# Side-chain preferences of a minibinder against archaeal ScpB

The target is ScpB, a subunit of the archaeal SMC-Scp complex; the sequence used may cover one domain of the protein. Its binding site is an extended, mostly helical surface, with contributions from loops and strands, that mixes aromatic and aliphatic side chains with charged ones.

Target sequence: MDSNLKRRVEAFLFIISKGLKIHELAEKTGASEKDVLAIVSELRDEYKARSSAFNIINFNELYRMTVDRNLINGLNELVPDEFSKSVIKTLSVIAWKQGITQSEVVRIRGNKSYAHIEQLIQLGFINAEPYGRTAKLNLANKFFEYFDINKGEEKFIFKQFNE

Starting binder, 75 residues: NNGGVDLTTPTGRIINKVSNTIILLWLMMKARIEMRRDMLPDDLKKVLAEAKRLVAAGQLMKAIQFVKDVLKQLQ

Structure prediction before any mutation:
């Protein structure tokens, strides 16, 4: 494979920040689409093998060079592993019926919900407010900030199912 | 596995819909993070708008799958 072709493909991906389709790269380099696709794959593998600061992504058929997202501090919010389906169901009860007591959540979800509620409090997604011998549960501000939800929208997103 | 929710009851069906809404919010937040890192702000707006349009059309599961497909393309 022509070493200059690979270097030219790499240069085009760097300079053209909006990205290029394979047929555009082929046109610009005078190479076949098959050869260009193989070169892009080689470049991606080489970047990974040497832990390069750069990567090549494919979005909407556009190939473009980007900075390795692990190097971007402040934008590297931990994308948490998905909650178990069981924890999400407990959170869903609280989101549906904000102000619900912990005792009522346990009646709906069973004893496993005690651990779910503790976890959700520690993550900052719900608040517990003392209410007699139990607690009232609400979605916390961190939940709305984390999911980029305006406080006014919460009522319509989750409570619409009450009727 | 639906997380121990009985879909034959009205309460169970509501909890399932709310949980799928939370799942969609999670996927949209993932898309927001990933596309911001890749500097795709115009495409992010289109993705979020399409997901919201699908929800408004009563197609929550299609919205979920759409955002999942977008995230797969970013890998």

All structures and binding outcomes described here are computed rather than measured. The binder's first helix makes most of the contacts, while the following loop and the second and third helices gather around target Phe59. Each variant is compared with the parent, meaning the best design up to that point, and a mutation is carried forward only if it improves on that parent.

## The central helix and the strand surface

Binder Ile22, in the first helix, rests against target Leu91, Ser92 and Phe158. Under the p.Ile22Phe variant, interaction with the target is predicted to be disfavoured. The model finds no reliable placement for this binder, so its contacts cannot be read. A rigid aromatic ring may fit poorly in the space that isoleucine occupies.

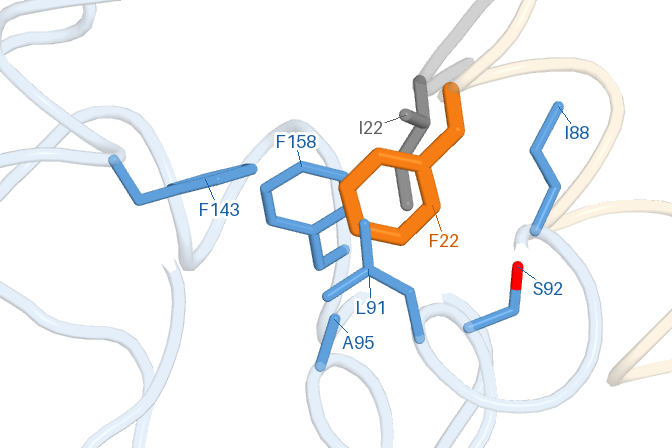
The p.Ile22Phe site, with the old side chain in gray, the new one in orange and target residues, including Leu91, Ser92 and Phe158, in blue. Each close-up shows one of several predicted models, with close polar atoms joined by dashes; only those that persist from model to model count as bonds in the text.

A turn earlier, binder Ser19 touches and hydrogen bonds to target Lys89, and also forms a backbone hydrogen bond with target Ser92. After p.Ser19Leu, the binder is expected to hold the target more loosely than the parent does. Leucine meets target Ile88, Lys89 and Ser92, but both hydrogen bonds disappear, as does one from binder Asn16 to target Lys89. The added nonpolar contact apparently does not repay these losses.

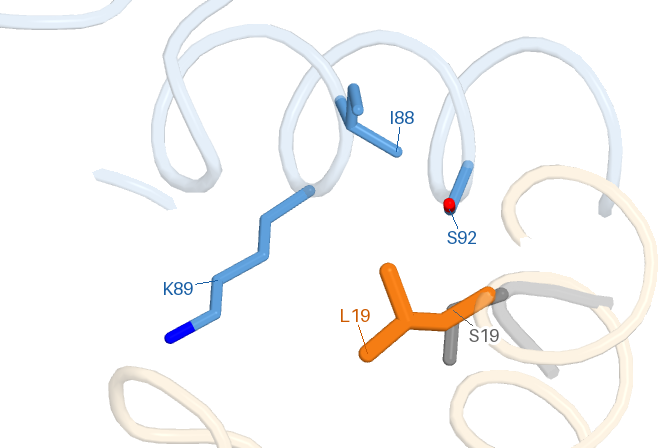
The p.Ser19Leu mutation beside target Ile88, Lys89 and Ser92.

Further along the helix, binder Met29 lies against target Tyr146. For the p.Met29Arg variant, predicted affinity rises relative to the parent. Arginine keeps that packing, hydrogen bonds to both the side chain and backbone of the tyrosine, and forms a salt bridge with target Glu77. Its long stem probably stands in for methionine while its charged tip reaches polar partners. This variant becomes the parent.

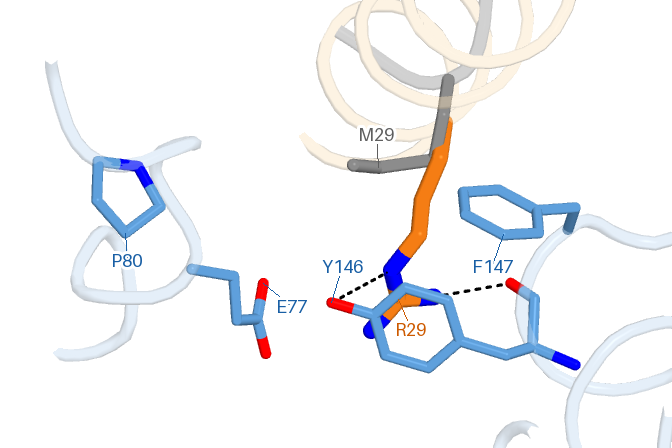
The p.Met29Arg mutation among target Glu77, Pro80, Tyr146 and Phe147.

Binder Leu40, in the loop after the first helix, contacts target Arg64 in this parent. Under p.Leu40Met, the modelled interaction is essentially unaffected. Methionine reaches target Phe59 as well as Arg64, but exchanging one medium-sized hydrophobic residue for another seems to offer little. Leucine stays.

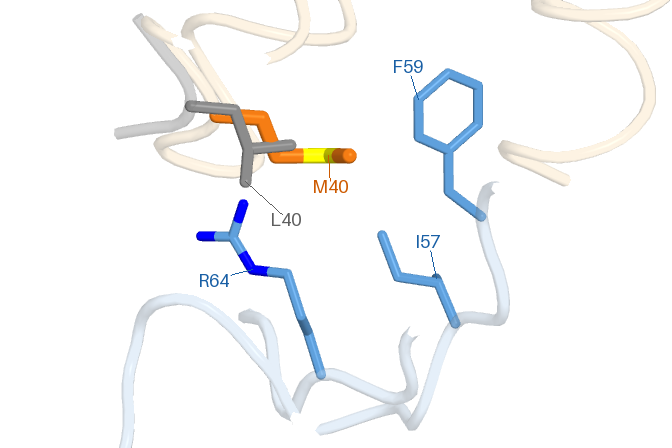
The p.Leu40Met mutation near target Ile57, Phe59 and Arg64.

At the end of the third helix, binder Leu74 makes a backbone hydrogen bond with target Arg69. After p.Leu74Asp, the binder is predicted to grip the target less firmly than the parent does. Aspartate finds no lasting partner, and binder Met35 loses its contact with target Phe59. A negative charge may disturb the hydrophobic residues gathered near that ring.

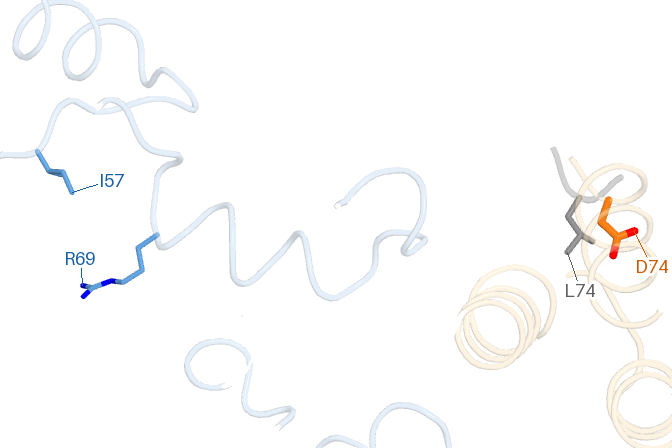
The p.Leu74Asp mutation with target Ile57 and Arg69.

## The C-terminal half of the first helix

Binder Glu34 lies against target Arg69 and forms a salt bridge with it. For the p.Glu34Ala variant, computed affinity falls below that of the parent. Alanine makes no consistent target contact, the binder shifts position, and binder Arg29 loses its salt bridge with target Glu77. A side chain long enough to reach target Arg69 probably helps to seat this end of the helix.

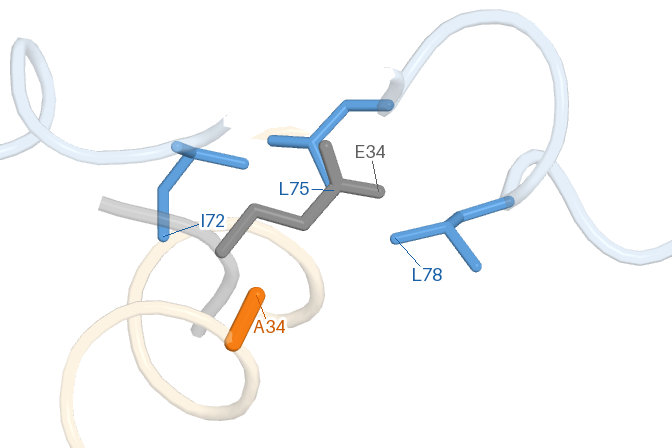
The p.Glu34Ala mutation near target Ile72, Leu75 and Leu78, with the parent overlaid on the variant's pose.

Binder Leu25 sits against the hydrophobic target residues Phe147 and Ile149. Under p.Leu25Lys, interaction is predicted to be strongly disfavoured. Lysine touches the same two residues, which suggests that the penalty comes from bringing a charge into a nonpolar patch. Nearby contacts also give way, including that of binder Trp26 with target Val79.

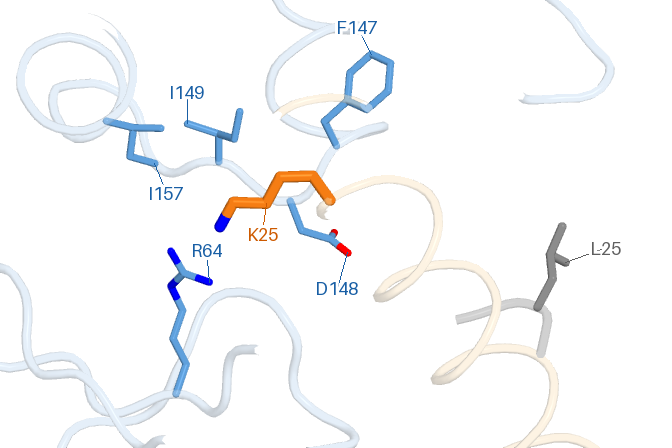
The p.Leu25Lys mutation near target Phe147, Ile149 and Ile157, with the parent overlaid on the variant's pose.

## Contacts near the binder's N-terminus

Early in the first helix, binder Ile14 leans on target Trp96. After p.Ile14Val, the binder is expected to hold on about as tightly as the parent does. Valine retains the tryptophan contact and also meets target Phe161, so the extra carbon of isoleucine appears dispensable. The parent is unchanged.

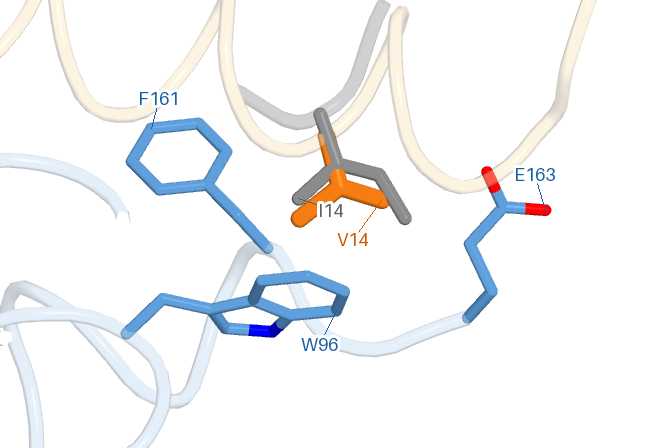
The p.Ile14Val mutation beside target Trp96, Phe161 and Glu163.

The p.Ile14Thr mutation replaces the same isoleucine, next to target Trp96, with a small polar residue. Predicted affinity stays level with that of the parent. Threonine still touches the tryptophan, suggesting that a compact, branched shape is sufficient here even when it carries a hydroxyl group. Isoleucine is again retained.

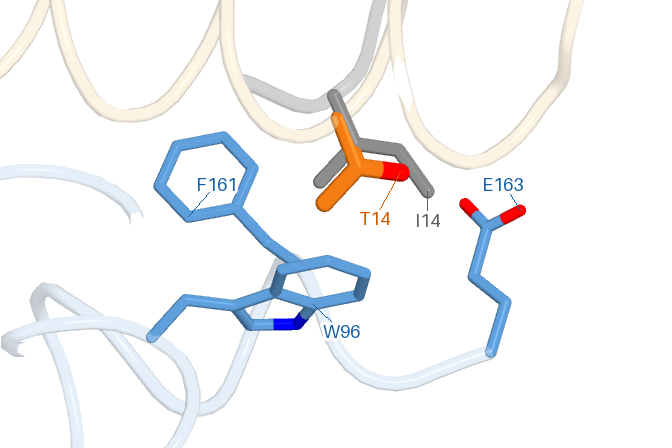
The p.Ile14Thr mutation beside target Trp96, Phe161 and Glu163.

Binder Asn2, in the N-terminal loop, only grazes target Lys89. Under p.Asn2Tyr, the computed interaction is largely unaffected. Tyrosine makes a similarly marginal contact with target Arg109. The position is probably too peripheral for the ring to contribute, and the mutation is not kept.

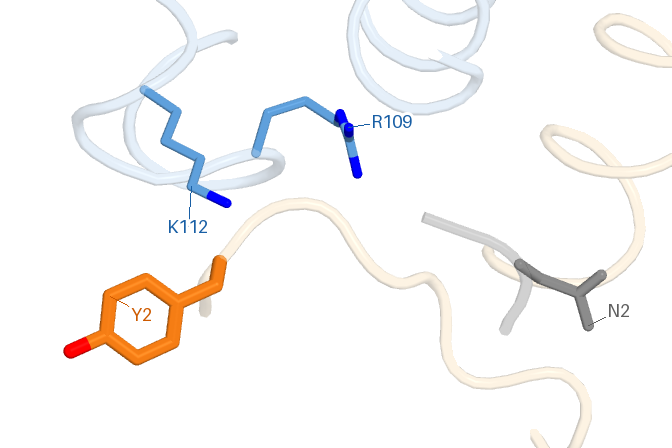
The p.Asn2Tyr mutation near target Arg109 and Lys112, with the parent overlaid on the variant's pose.

## The flanks of the interface

Binder Arg29 pairs with target Glu77, and both contacts and hydrogen bonds to target Tyr146. After p.Arg29Trp, the binder is predicted to hold the target far more loosely than the parent does. Tryptophan gives up all of these interactions and settles against target Phe147, while binder Arg32 no longer packs against target Asp148. This position seems to suit a long, flexible side chain, preferably with a polar tip, much better than a broad ring.

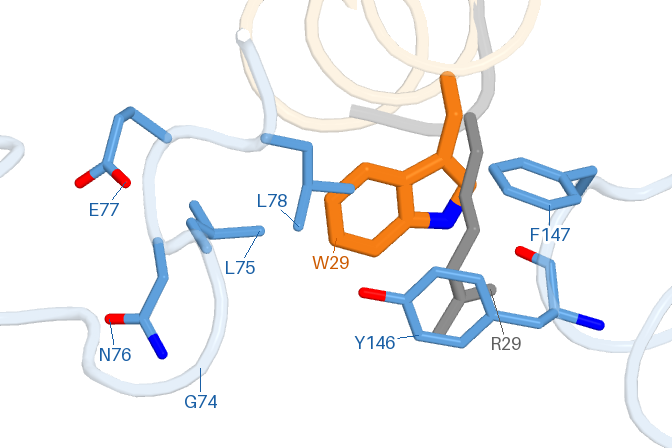
The p.Arg29Trp mutation among target Glu77, Leu78, Tyr146 and Phe147.

The adjacent binder residue, Lys30, touches target Leu78. For the p.Lys30Leu variant, modelled affinity falls relative to the parent. Leucine touches the same target residue and no favourable interaction is evidently lost, so the contacts do not explain the decline.

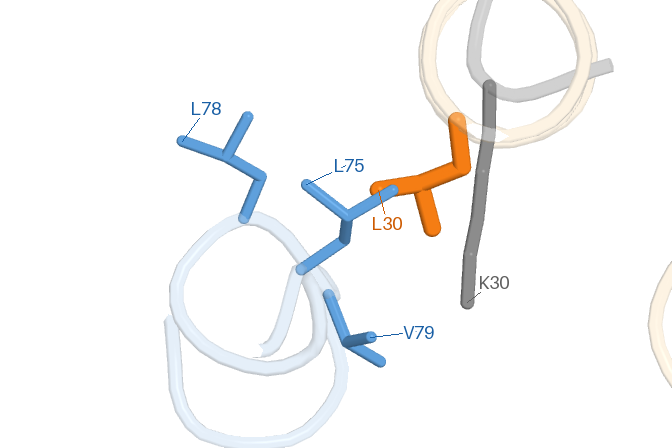
The p.Lys30Leu mutation beside target Leu75, Leu78 and Val79.

In the N-terminal loop, binder Val5 rests on target Lys89. Under p.Val5Leu, interaction is expected to be about the same as for the parent. Leucine preserves the contact, and a new hydrogen bond elsewhere, from binder Arg37 to target Asn73, brings no clear benefit. Either aliphatic residue appears adequate, and valine stays.

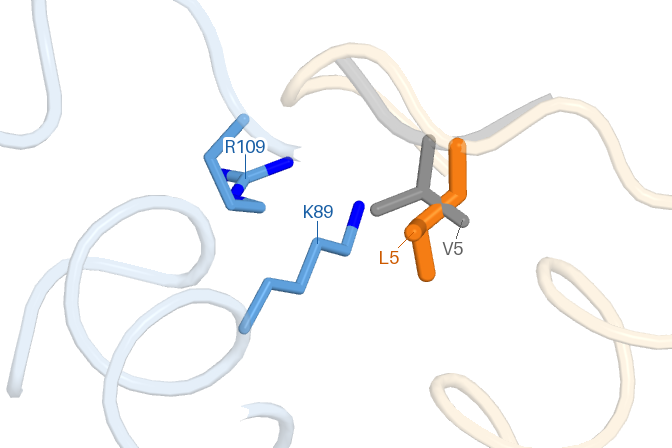
The p.Val5Leu mutation with target Lys89 and Arg109.

The p.Glu34Trp mutation removes the binder glutamate that packs and forms a salt bridge with target Arg69. The binder is predicted to hold on about as tightly as the parent does. Tryptophan lies against the arginine and makes a backbone hydrogen bond with it. Read alongside the alanine variant, this suggests that contact with target Arg69 matters but need not involve opposite charges. The parent keeps its glutamate.

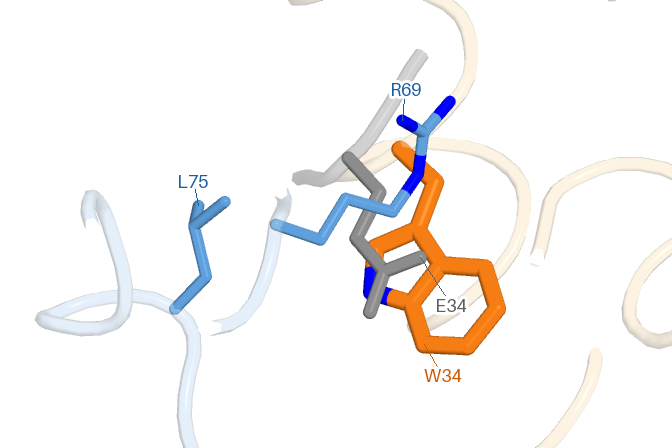
The p.Glu34Trp mutation beside target Arg69 and Leu75.

## The helical face and the strand edge

The p.Ile14Trp mutation puts a large aromatic residue where the binder's isoleucine meets target Trp96. Predicted affinity falls relative to the parent. The new ring contacts target Phe161 instead, binder Ser19 loses its hydrogen bond to target Lys89, and binder Ile22 parts from target Phe158. Since valine and threonine are tolerated here, excess bulk is the likely cause.

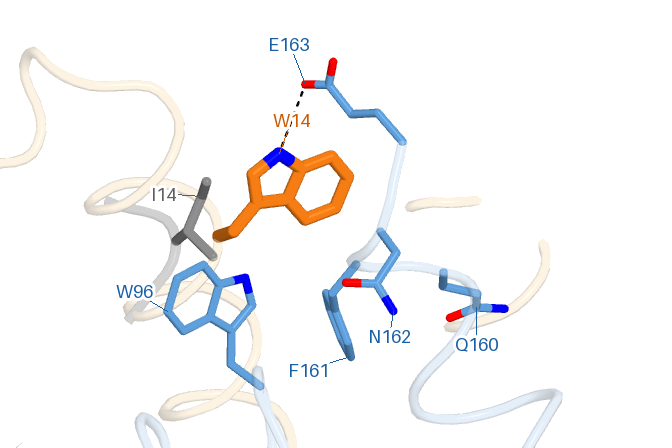
The p.Ile14Trp mutation among target Trp96, Gln160, Phe161 and Asn162.

The p.Ile22Arg mutation introduces a charge where the binder's isoleucine meets target Leu91, Ser92 and Phe158. Under this variant, interaction is computed to be strongly disfavoured. No dependable bound arrangement emerges. Arginine probably combines a poor fit with the cost of burying a charge, which would explain why it fares worse than phenylalanine.

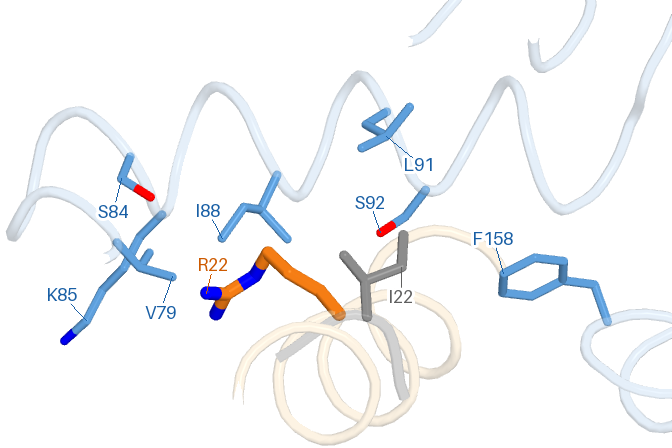
The p.Ile22Arg mutation near target Ile88, Leu91, Ser92 and Phe158, with the variant overlaid on the parent's pose.

With p.Ile22Met, a flexible nonpolar residue takes the isoleucine's place against target Leu91, Ser92 and Phe158. The binder is expected to hold the target more loosely than the parent does. Methionine keeps these contacts and extends to target Phe143 and Phe147, but the hydrogen bond from binder Ser19 to target Lys89 is lost. Together, the substitutions at this position suggest that the compact shape of isoleucine matters more than additional reach.

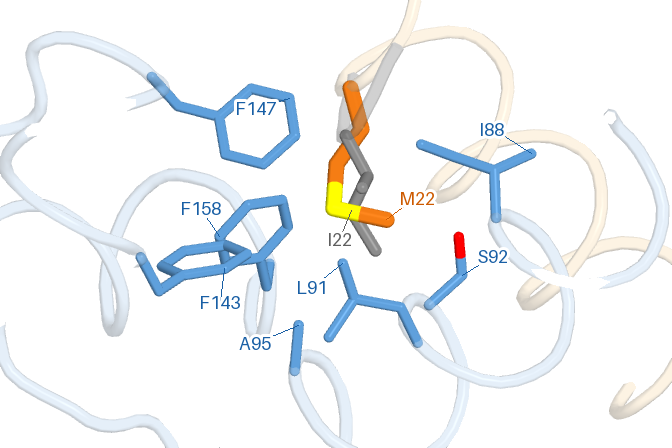
The p.Ile22Met mutation among target Leu91, Ser92, Phe143, Phe147 and Phe158.

Binder Met39, in the loop just beyond the first helix, makes only glancing contact with target Arg64. For the p.Met39Gly variant, predicted affinity rises sharply relative to the parent. Glycine also just brushes that arginine, and binder Arg29 loses its salt bridge with target Glu77, so the contacts do not account for the gain. One possibility is that glycine, which can adopt backbone angles unfavourable for other residues, eases the turn out of the helix. The mutation is kept.

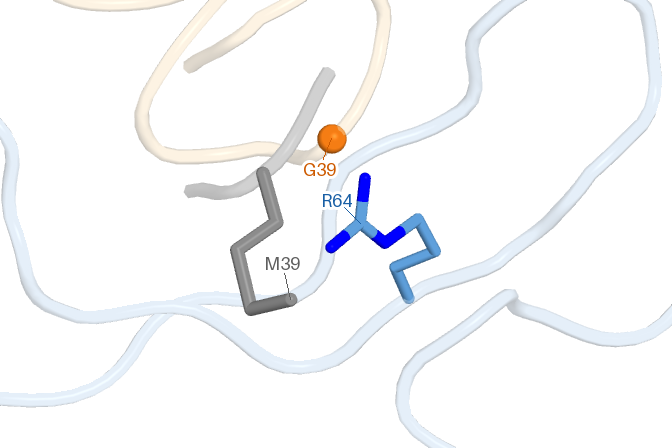
The p.Met39Gly mutation beside target Arg64.

## The whole interface

The best design combines p.Met29Arg and p.Met39Gly. It is predicted to bind far better than the starting design, and its interface is modelled with confidence.

Final binder sequence: NNGGVDLTTPTGRIINKVSNTIILLWLMRKARIEMRRDGLPDDLKKVLAEAKRLVAAGQLMKAIQFVKDVLKQLQ

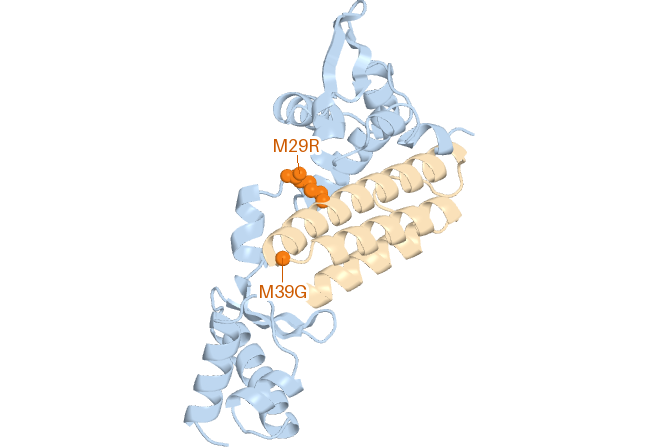
The final complex, with the target in pale blue, the binder in pale orange and the p.Met29Arg and p.Met39Gly sites as orange spheres.

The predictions favour a long binder helix with closely fitted hydrophobic residues at its centre: Ile22 against target Leu91 and Phe158, and Leu25 against target Phe147 and Ile149. Binder position 14 accepts compact, branched residues beside target Trp96, and binder position 19 prefers hydrogen-bonding serine to leucine. Binder Val18 and Trp26 extend the hydrophobic face, although neither is varied here, and binder Met35, Leu40, Val70 and Leu74 form a second cluster around target Phe59.

Around this core, the predictions favour arginine at binder position 29, whose hydrogen bonds to target Tyr146 persist in the final design even without the salt bridge. Binder position 34 calls for a side chain that reaches target Arg69, as glutamate and tryptophan both do. Glycine at binder position 39 and lysine at position 30 are preferred for reasons the contacts do not reveal.

The changes to avoid in the binder, on these predictions, are charged residues at positions 22, 25 and 74, large rings at positions 14, 22 and 29, and truncation at position 34. Touching more of the target does not by itself improve predicted binding.